Changing a minibinder against an ArsR family regulator

The target is an ArsR family transcriptional regulator from the Bacillus cereus group.

Target sequence: MSKNFNINLDKYEQSADILSVLGNSTRLYVVHMLINKGPLNVSELWKTMELPQSTVSQHLLKLKMFKLVSWERKANEIYYRVDDPTVIKVIKTLEL

Starting binder: SPAELERLLQQFLQRLEAFYFGGGDDAFEEIAALLEQLDEEQRRAFRAALQVGFDAMDEAEDEFQEQGEVSPEQLFQIFRQAFLAEFRRSQ

This is the structural model for those sequences.
């Protein structure tokens, strides 16, 4: 059996990554919070969400690596927000 | 080259670790530049290895939450080992 398919799936990879990354309750919560109340720094996030700082940092890391969130340094703090219109549309569709 | 790719992997992990423990914001711009140096097959392998590494972190977090708090150091080492194993296997 050959694993080499003739079909090129490259155009689906980015969307599949978005859905895979959002397929976690904590990451959904982080993204939803940032859409509704962002921009927020890490301290504001974990305090508002009532989650451990390490938990928020872990999930922010994955969100950053797959480009689901944007960030900006202001003075000595990093502030996070969601700019990707696809991510925003997905979250709105979920009616959380 | 294999040697250059290994150097890129170590630089990537170093930047990711800096972010994880202290928020090295420049790491993501450097990661984007690193990814542009990879060919399509290497970039696909890199993305797959990232998914495996983060999945391992998710699983570890779920397991430790049932039995106690997991340290950030433990989580990052779990990511590092799973990521490297997957990426090197694909080469």
């Amino acid at each position: 059996m050959s694993k080499n398919f003739n079909i090129n799936l490259d155009k689906y990879e980015q969307s599949a990554d978005i859905l895979s990354v959002l397929g976690n309750s904590t990451r959904l919560y982080v993204v939803h919070m940032l859409i509704n109340k962002g921009p927020l720094n890490v301290s504001e996030l974990w305090k508002t969400m009532e989650l451990p700082q390490s938990t928020v940092s872990q999930h922010l890391l994955k969100l950053k690596m797959f480009k689901l969130v944007s960030w900006e340094r202001k003075a000595n703090e990093i502030y996070y927000r969601v700019d990707d219109p696809t991510v925003i549309k997905v979250i709105k569709t979920l009616e959380l | 080259s294999p040697a250059e790719l290994e150097r890129l992997l170590q630089q990537f992990l170093q930047r990711l670790e800096a972010f994880y423990f202290g928020g090295g914001d420049d790491a993501f711009e450097e990661i984007a530049a690193l990814l542009e140096q990879l060919d399509e097959e290497q970039r696909r392998a890199f993305r797959a290895a990232l998914q495996v590494g983060f999945d391992a972190m998710d699983e570890a977090e779920d397991e430790f939450q049932e039995q106690g708090e997991v340290s950030p150091e433990q989580l990052f080492q779990i990511f590092r080992q799973a990521f490297l194993a997957e990426f090197r296997r694909s080469q």

All structures and binding effects here are computed, not measured, and may be mistaken.

Design 1 makes F12G, E40F and E61K in the starting binder, the first template (the best design so far). Binder Phe12 rests on target Met65, Glu40 has no lasting contact, and Glu61 hydrogen-bonds to target Thr55, Gln58 and His59. Would these substitutions be expected to raise or lower binding?

Prediction: lower it, most likely. No reliable bound arrangement emerges, so the new contacts are unknown and no single substitution can be blamed.

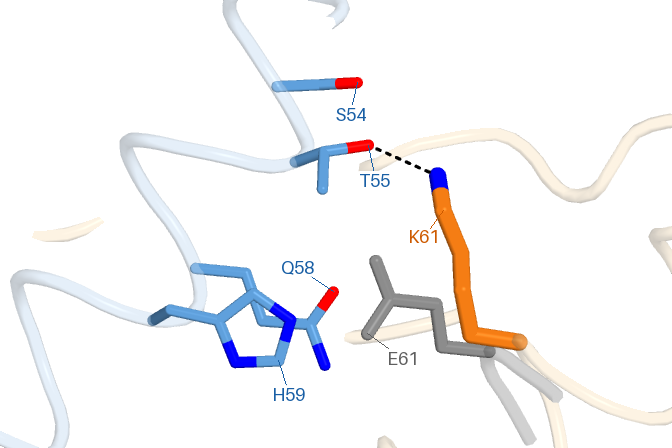
E61K with target Ser54, Thr55, Gln58 and His59; close-ups show the old side chain gray, the new one orange and target residues blue. Here and below, any dashes link polar atoms that lie close in one sampled model; the description keeps to bonds found in a majority of the models.

Design 2 makes D25E in helix 2. Binder Asp25 forms a salt bridge with target Arg73 and touches Ile78. Is this variant going to bind worse?

Prediction: no, about equally. Glu25 keeps the Ile78 contact but gives up the bridge and nears the target's like-charged Glu77, while binder Phe12 leaves target Met65. The contacts do not explain why this costs so little.

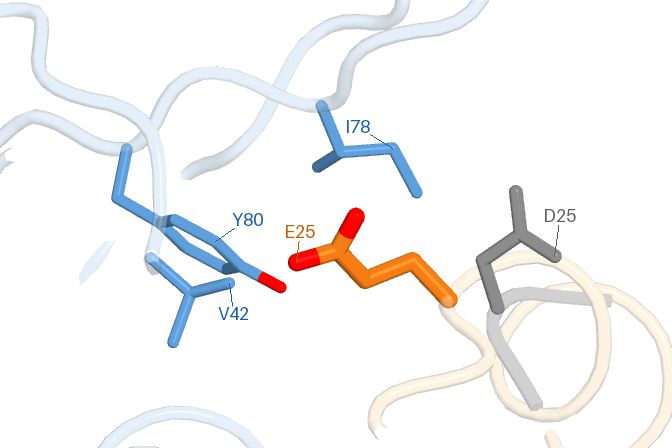
D25E with target Val42, Ile78 and Tyr80, the old binder overlaid on the new pose.

Design 3 makes F19I in helix 1, where binder Phe19 lies against target Leu61 and Lys64. Is it predicted to strengthen or weaken binding?

Prediction: neither; binding stays about the same. Ile19 touches only Leu61, suggesting that a smaller hydrophobic side chain can suffice here.

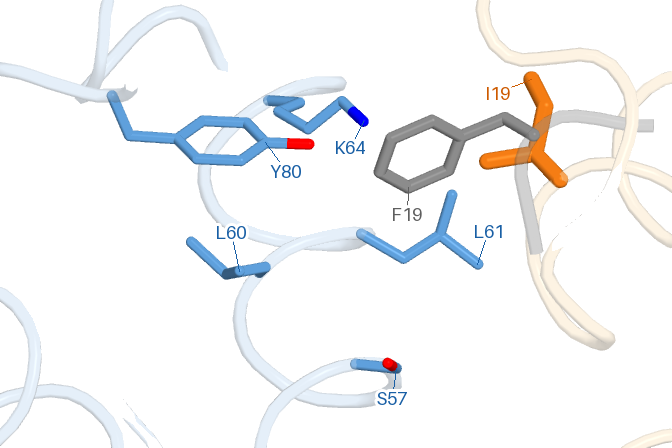
F19I with target Ser57, Leu60, Leu61, Lys64 and Tyr80.

Design 4 makes A32D in helix 2, where binder Ala32 has no consistent contact with the target. Should it be avoided?

Prediction: no, it boosts binding greatly. Asp32 forms a salt bridge with target Lys64, probably supplying a charge partner that alanine could not. This design becomes the template.

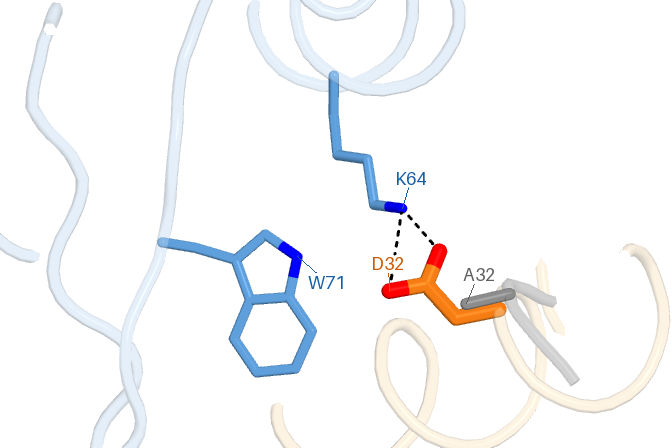
A32D with target Lys64 and Trp71, the old binder overlaid on the new pose.

Design 5 combines E29N, D32Y and R47A. Binder Glu29 touches target Trp71, Asp32 pairs with target Lys64, and Arg47 bridges to target Asp17 while touching Phe66. What is the binding consequence?

Prediction: decline. Asn29 now meets target Met1, and Ala47 meets target Ile7. Tyr32 lies against target Phe5 and Lys67 and hydrogen-bonds to the Lys64 backbone. These contacts apparently cannot replace the lost salt bridges.

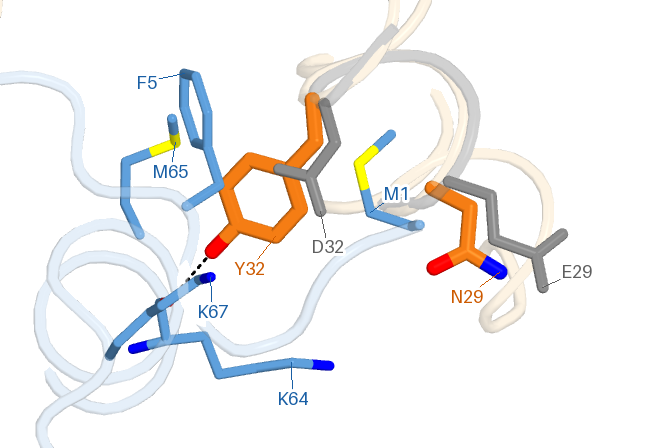
D32Y and E29N with target Met1, Phe5, Lys64, Met65 and Lys67, the old binder overlaid on the new pose.

Design 6 makes Y20D in helix 1, where binder Tyr20 leans on target Gln58. Could it cost the binder some grip?

Prediction: yes, the grip loosens. Asp20 finds no lasting partner, probably being too short to cover the surface the ring did.

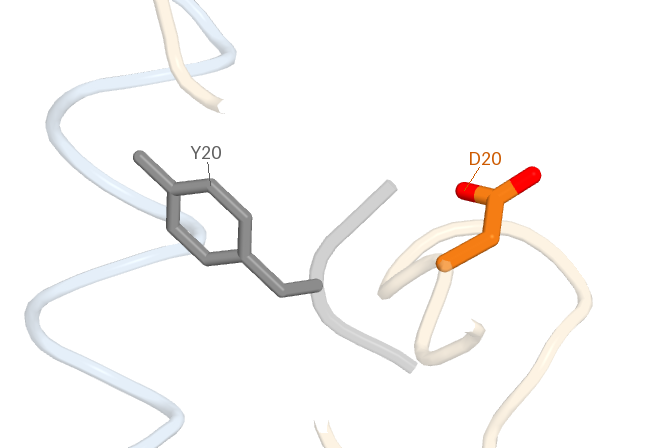
Y20D, with no target residue near enough to draw and the old binder overlaid on the new pose.

Design 7 makes L75I in helix 4, where binder Leu75 only grazes target Gln58. Would it be expected to raise or lower binding?

Prediction: neither; binding likely stays unchanged. Ile75 grazes the same residue, so a similar side chain at the interface's edge seems to matter little.

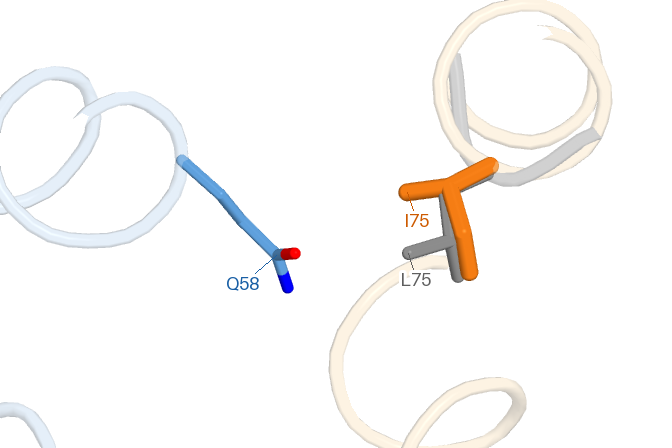
L75I with target Gln58.

Design 8 makes Q11R in helix 1, where binder Gln11 has no regular target partner. Is this variant going to bind worse?

Prediction: no, better. Arg11 has no regular partner either, so direct contacts do not explain the gain. This design becomes the template, carrying A32D and Q11R.

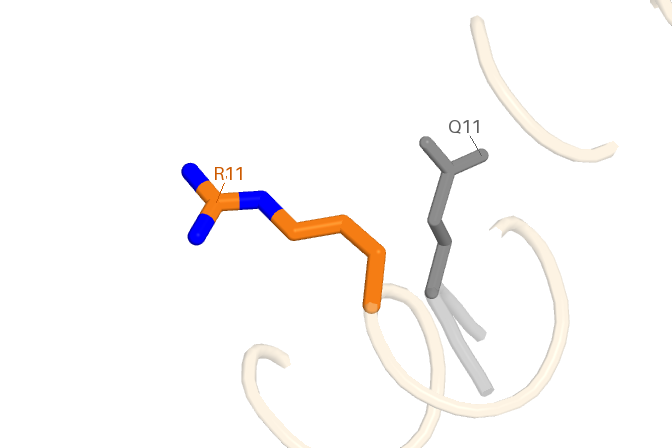
Q11R, with no target residue near enough to draw.

Design 9 makes D58S in helix 3, where binder Asp58 forms salt bridges with target Arg27 and Lys62. Is it predicted to strengthen or weaken binding?

Prediction: it weakens binding. Ser58 holds neither partner. Binder Asp55, Glu61 and Phe19 also lose target Lys62, Gln58 and Val42 respectively, although binder Arg47 gains a bridge to target Glu13. The negative charge probably anchors this stretch of helix against a basic patch.

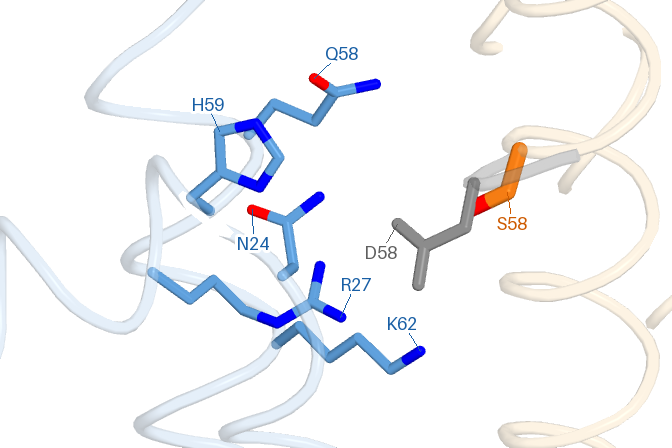
D58S with target Asn24, Arg27, Gln58, His59 and Lys62.

Design 10 combines E29D, D32A and Q51S. In this template, binder Glu29 touches target Trp71 and bridges to Arg73, Asp32 pairs with target Lys64 and hydrogen-bonds to Trp71, and Gln51 rests on target Phe66. Should this set be avoided?

Prediction: yes, binding drops sharply. Asp29 keeps only the bridge, Ala32 loses its partners, and Ser51 just brushes Phe66. Binder Phe28 trades target Tyr80 for Met65. Undoing A32D probably contributes much of the loss, given design 4.

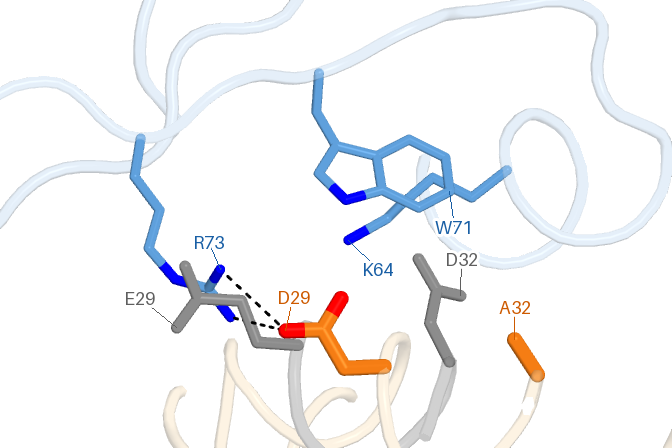
E29D and D32A with target Lys64, Trp71 and Arg73.

Design 11 makes D25E in the current template, where binder Asp25 only skims target Arg73 and Ile78. What is the binding consequence?

Prediction: none. Glu25 makes a backbone hydrogen bond with Arg73, apparently too little to shift the balance.

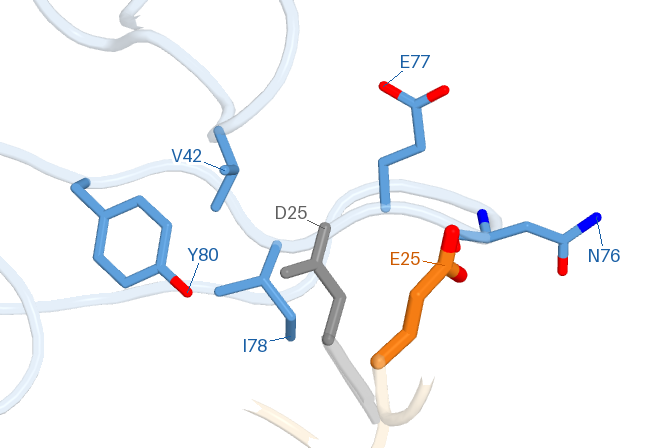
D25E with target Val42, Asn76, Glu77, Ile78 and Tyr80.

Design 12 combines F12V, F19L and D32T. Binder Phe12 touches target Met65, Phe19 nestles among target Val42, Ser57, Leu60 and Leu61, and Asp32 holds target Lys64 and Trp71. Could these cost the binder some grip?

Prediction: yes, the grip loosens greatly. Val12 and Thr32 lose their partners, and Leu19 retains only Leu61. The binder shifts: its Phe28 leaves target Tyr80 and its Glu29 leaves Trp71, while its Gln51 gains a hydrogen bond to target Ser20. Since isoleucine was tolerated at 19 earlier, the other substitutions are likelier culprits.

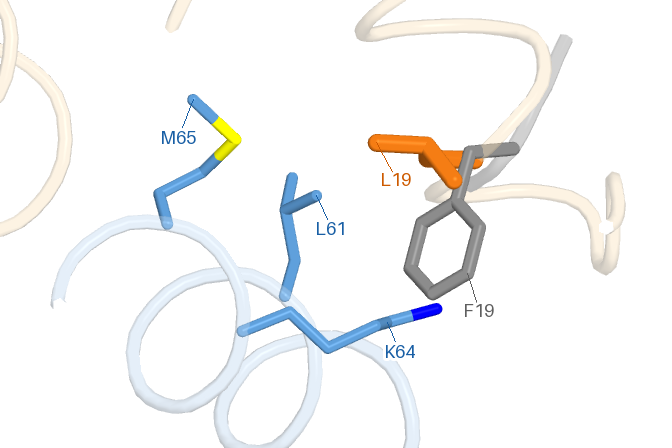
F19L with target Leu61, Lys64 and Met65, the old binder overlaid on the new pose.

Design 13 combines F28D, L35Y and F54W. Binder Phe28 sits among target Leu61, Lys64, Trp71 and Tyr80. Leu35 brushes target Met65, and Phe54 covers target Leu61, Lys62, Met65 and Phe66. Would these be expected to raise or lower binding?

Prediction: lower it, most likely by a lot. Asp28 touches Lys64 and hydrogen-bonds to Tyr80 but abandons Leu61 and Trp71. Tyr35 settles against Met65, Trp54 loses it, and binder Glu61 releases target His59. Putting a charge in a largely hydrophobic site is a plausible cause, though it is not tested alone.

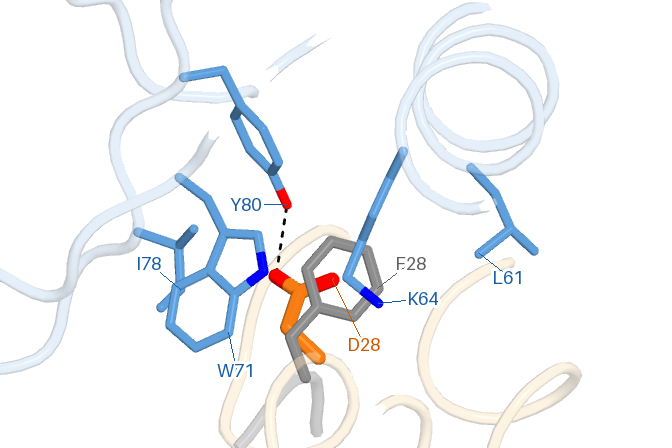
F28D with target Leu61, Lys64, Trp71, Ile78 and Tyr80.

Design 14 makes E61K alone, in helix 3, where binder Glu61 hydrogen-bonds to target Gln58 and His59. Is this variant going to bind worse?

Prediction: yes, worse. Lys61 bonds to target Thr55 instead. Binder Asp58 gains a hydrogen bond to target Gln58, and binder Phe19 loses target Val42. Glutamate accepts hydrogen bonds whereas lysine donates them, which may explain the poorer match.

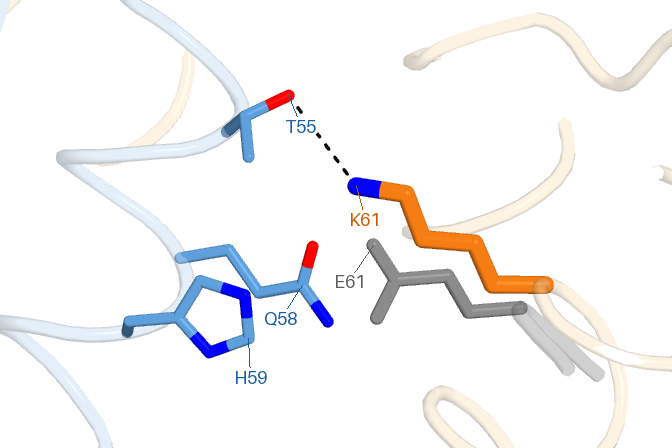
E61K with target Thr55, Gln58 and His59.

Design 15 makes E29K in helix 2, where binder Glu29 rests on target Trp71 and pairs with Arg73. Is it predicted to strengthen or weaken binding?

Prediction: it weakens binding greatly. Lys29 still touches Trp71, but the salt bridge is gone. Reversing the charge probably turns attraction to Arg73 into repulsion.

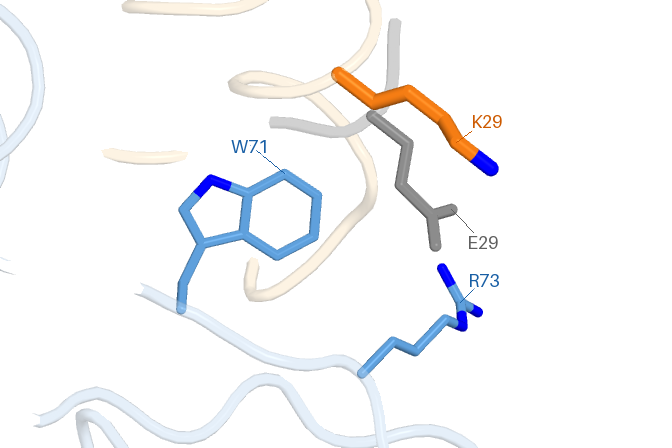
E29K with target Trp71 and Arg73.

Design 16 combines E29R, R47H and F54Q. Binder Glu29 engages target Trp71 and Arg73, Arg47 engages target Asp17 and Phe66, and Phe54 spans target Leu61, Lys62, Met65 and Phe66. Should this set be avoided?

Prediction: yes, binding drops steeply. Arg29 has no lasting partner, His47 only grazes Met65, and Gln54 keeps just Lys62. Binder Phe12 slips off target Met65, and Phe19 off target Val42 and Leu61. Lost charge pairs and lost hydrophobic cover probably both contribute.

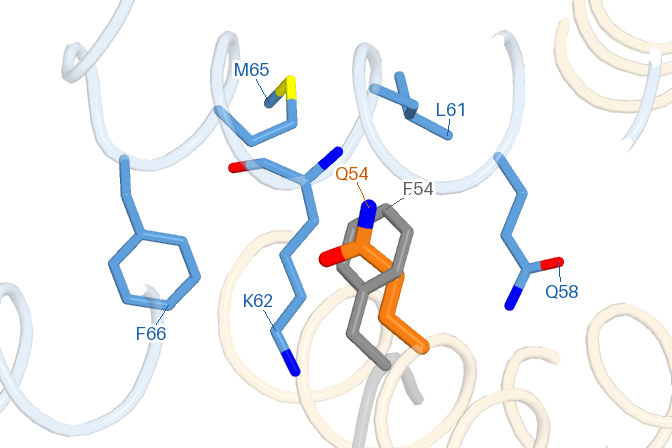
F54Q with target Gln58, Leu61, Lys62, Met65 and Phe66.

Design 17 combines Y20E, L50K and F54Y. Binder Tyr20 touches target Gln58, Leu50 touches target Met65, and Phe54 covers target Leu61, Lys62, Met65 and Phe66. What is the binding consequence?

Prediction: decline, and a large one. Glu20 moves to Leu61, Lys50 lies against Met65 and Phe66, and Tyr54 loses Leu61. The binder shifts: its Leu16 leaves target Leu61, its Phe19 trades target Val42 and Ser57 for Lys64, and its Asp25 meets target Trp71. The added polar groups probably suit this hydrophobic surface poorly.

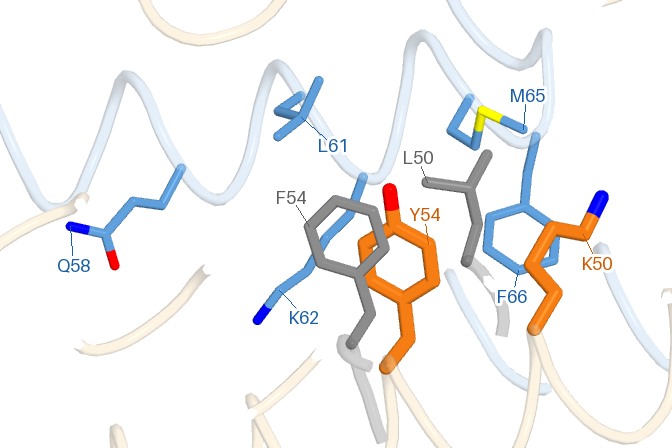
F54Y and L50K with target Gln58, Leu61, Lys62, Met65 and Phe66.

Design 18 combines D25E, R47K and Q51K. Binder Asp25 skims target Arg73 and Ile78, Arg47 bridges to target Asp17, and both Arg47 and Gln51 touch target Phe66. Could these cost the binder some grip?

Prediction: no, the grip tightens. Lys47 and Lys51 both bridge to Asp17 and lie against Phe66. Glu25 touches target Val42 and Ile78 and hydrogen-bonds to the Val42 backbone, though it sits near like-charged Glu77. D25E alone was neutral, so the added bridge from Lys51 is a plausible but unisolated cause. This design becomes the template.

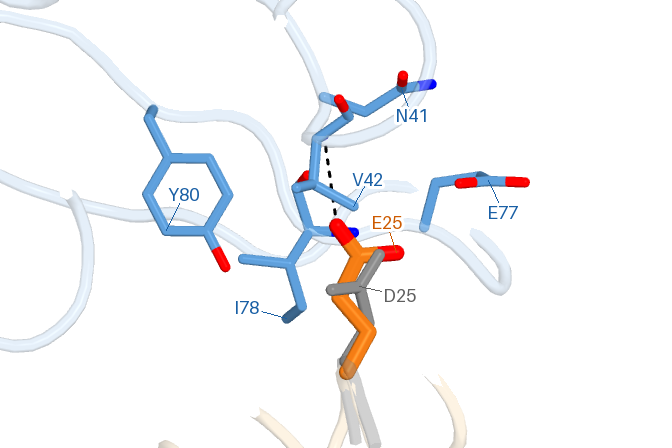
D25E with target Asn41, Val42, Glu77, Ile78 and Tyr80.

The best design overall carries Q11R, D25E, A32D, R47K and Q51K, and is predicted to bind far better than the starting binder.

Final binder: SPAELERLLQRFLQRLEAFYFGGGEDAFEEIDALLEQLDEEQRRAFKAALKVGFDAMDEAEDEFQEQGEVSPEQLFQIFRQAFLAEFRRSQ

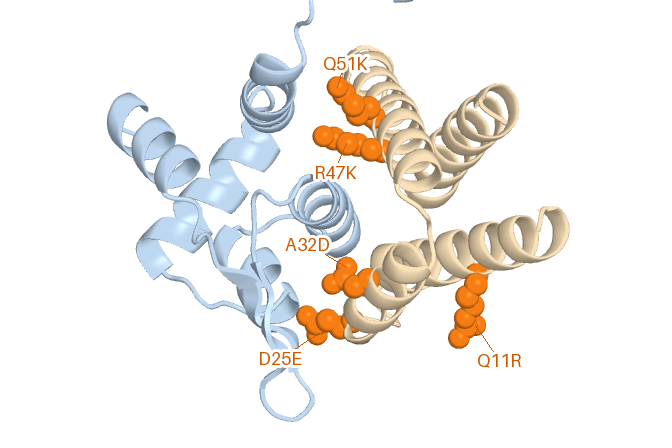
The whole final complex, with the target pale blue, the binder pale orange and side chains that differ from the start as orange spheres.

For this target, the predictions favor a hydrophobic center ringed by matched charges. Binder Phe12, Leu16, Phe19, Phe28, Ile31, Leu50 and Phe54 together cover the surface around target Leu61, Met65 and Phe66, with Tyr20 against target Gln58. Isoleucine is tolerated at binder position 19.

Around that center, they favor acidic binder residues at 32 for target Lys64, 29 for Arg73, 58 for Arg27 and Lys62, and 61 for Gln58 and His59. Lysines at binder positions 47 and 51 suit target Asp17, and Arg11 helps for reasons unclear. They disfavor lysine at 29 or 61, removing the acid at 32 or 58, and aspartate at 20. Polar replacements at 28, 50 and 54 also look risky, although these appear only in combinations.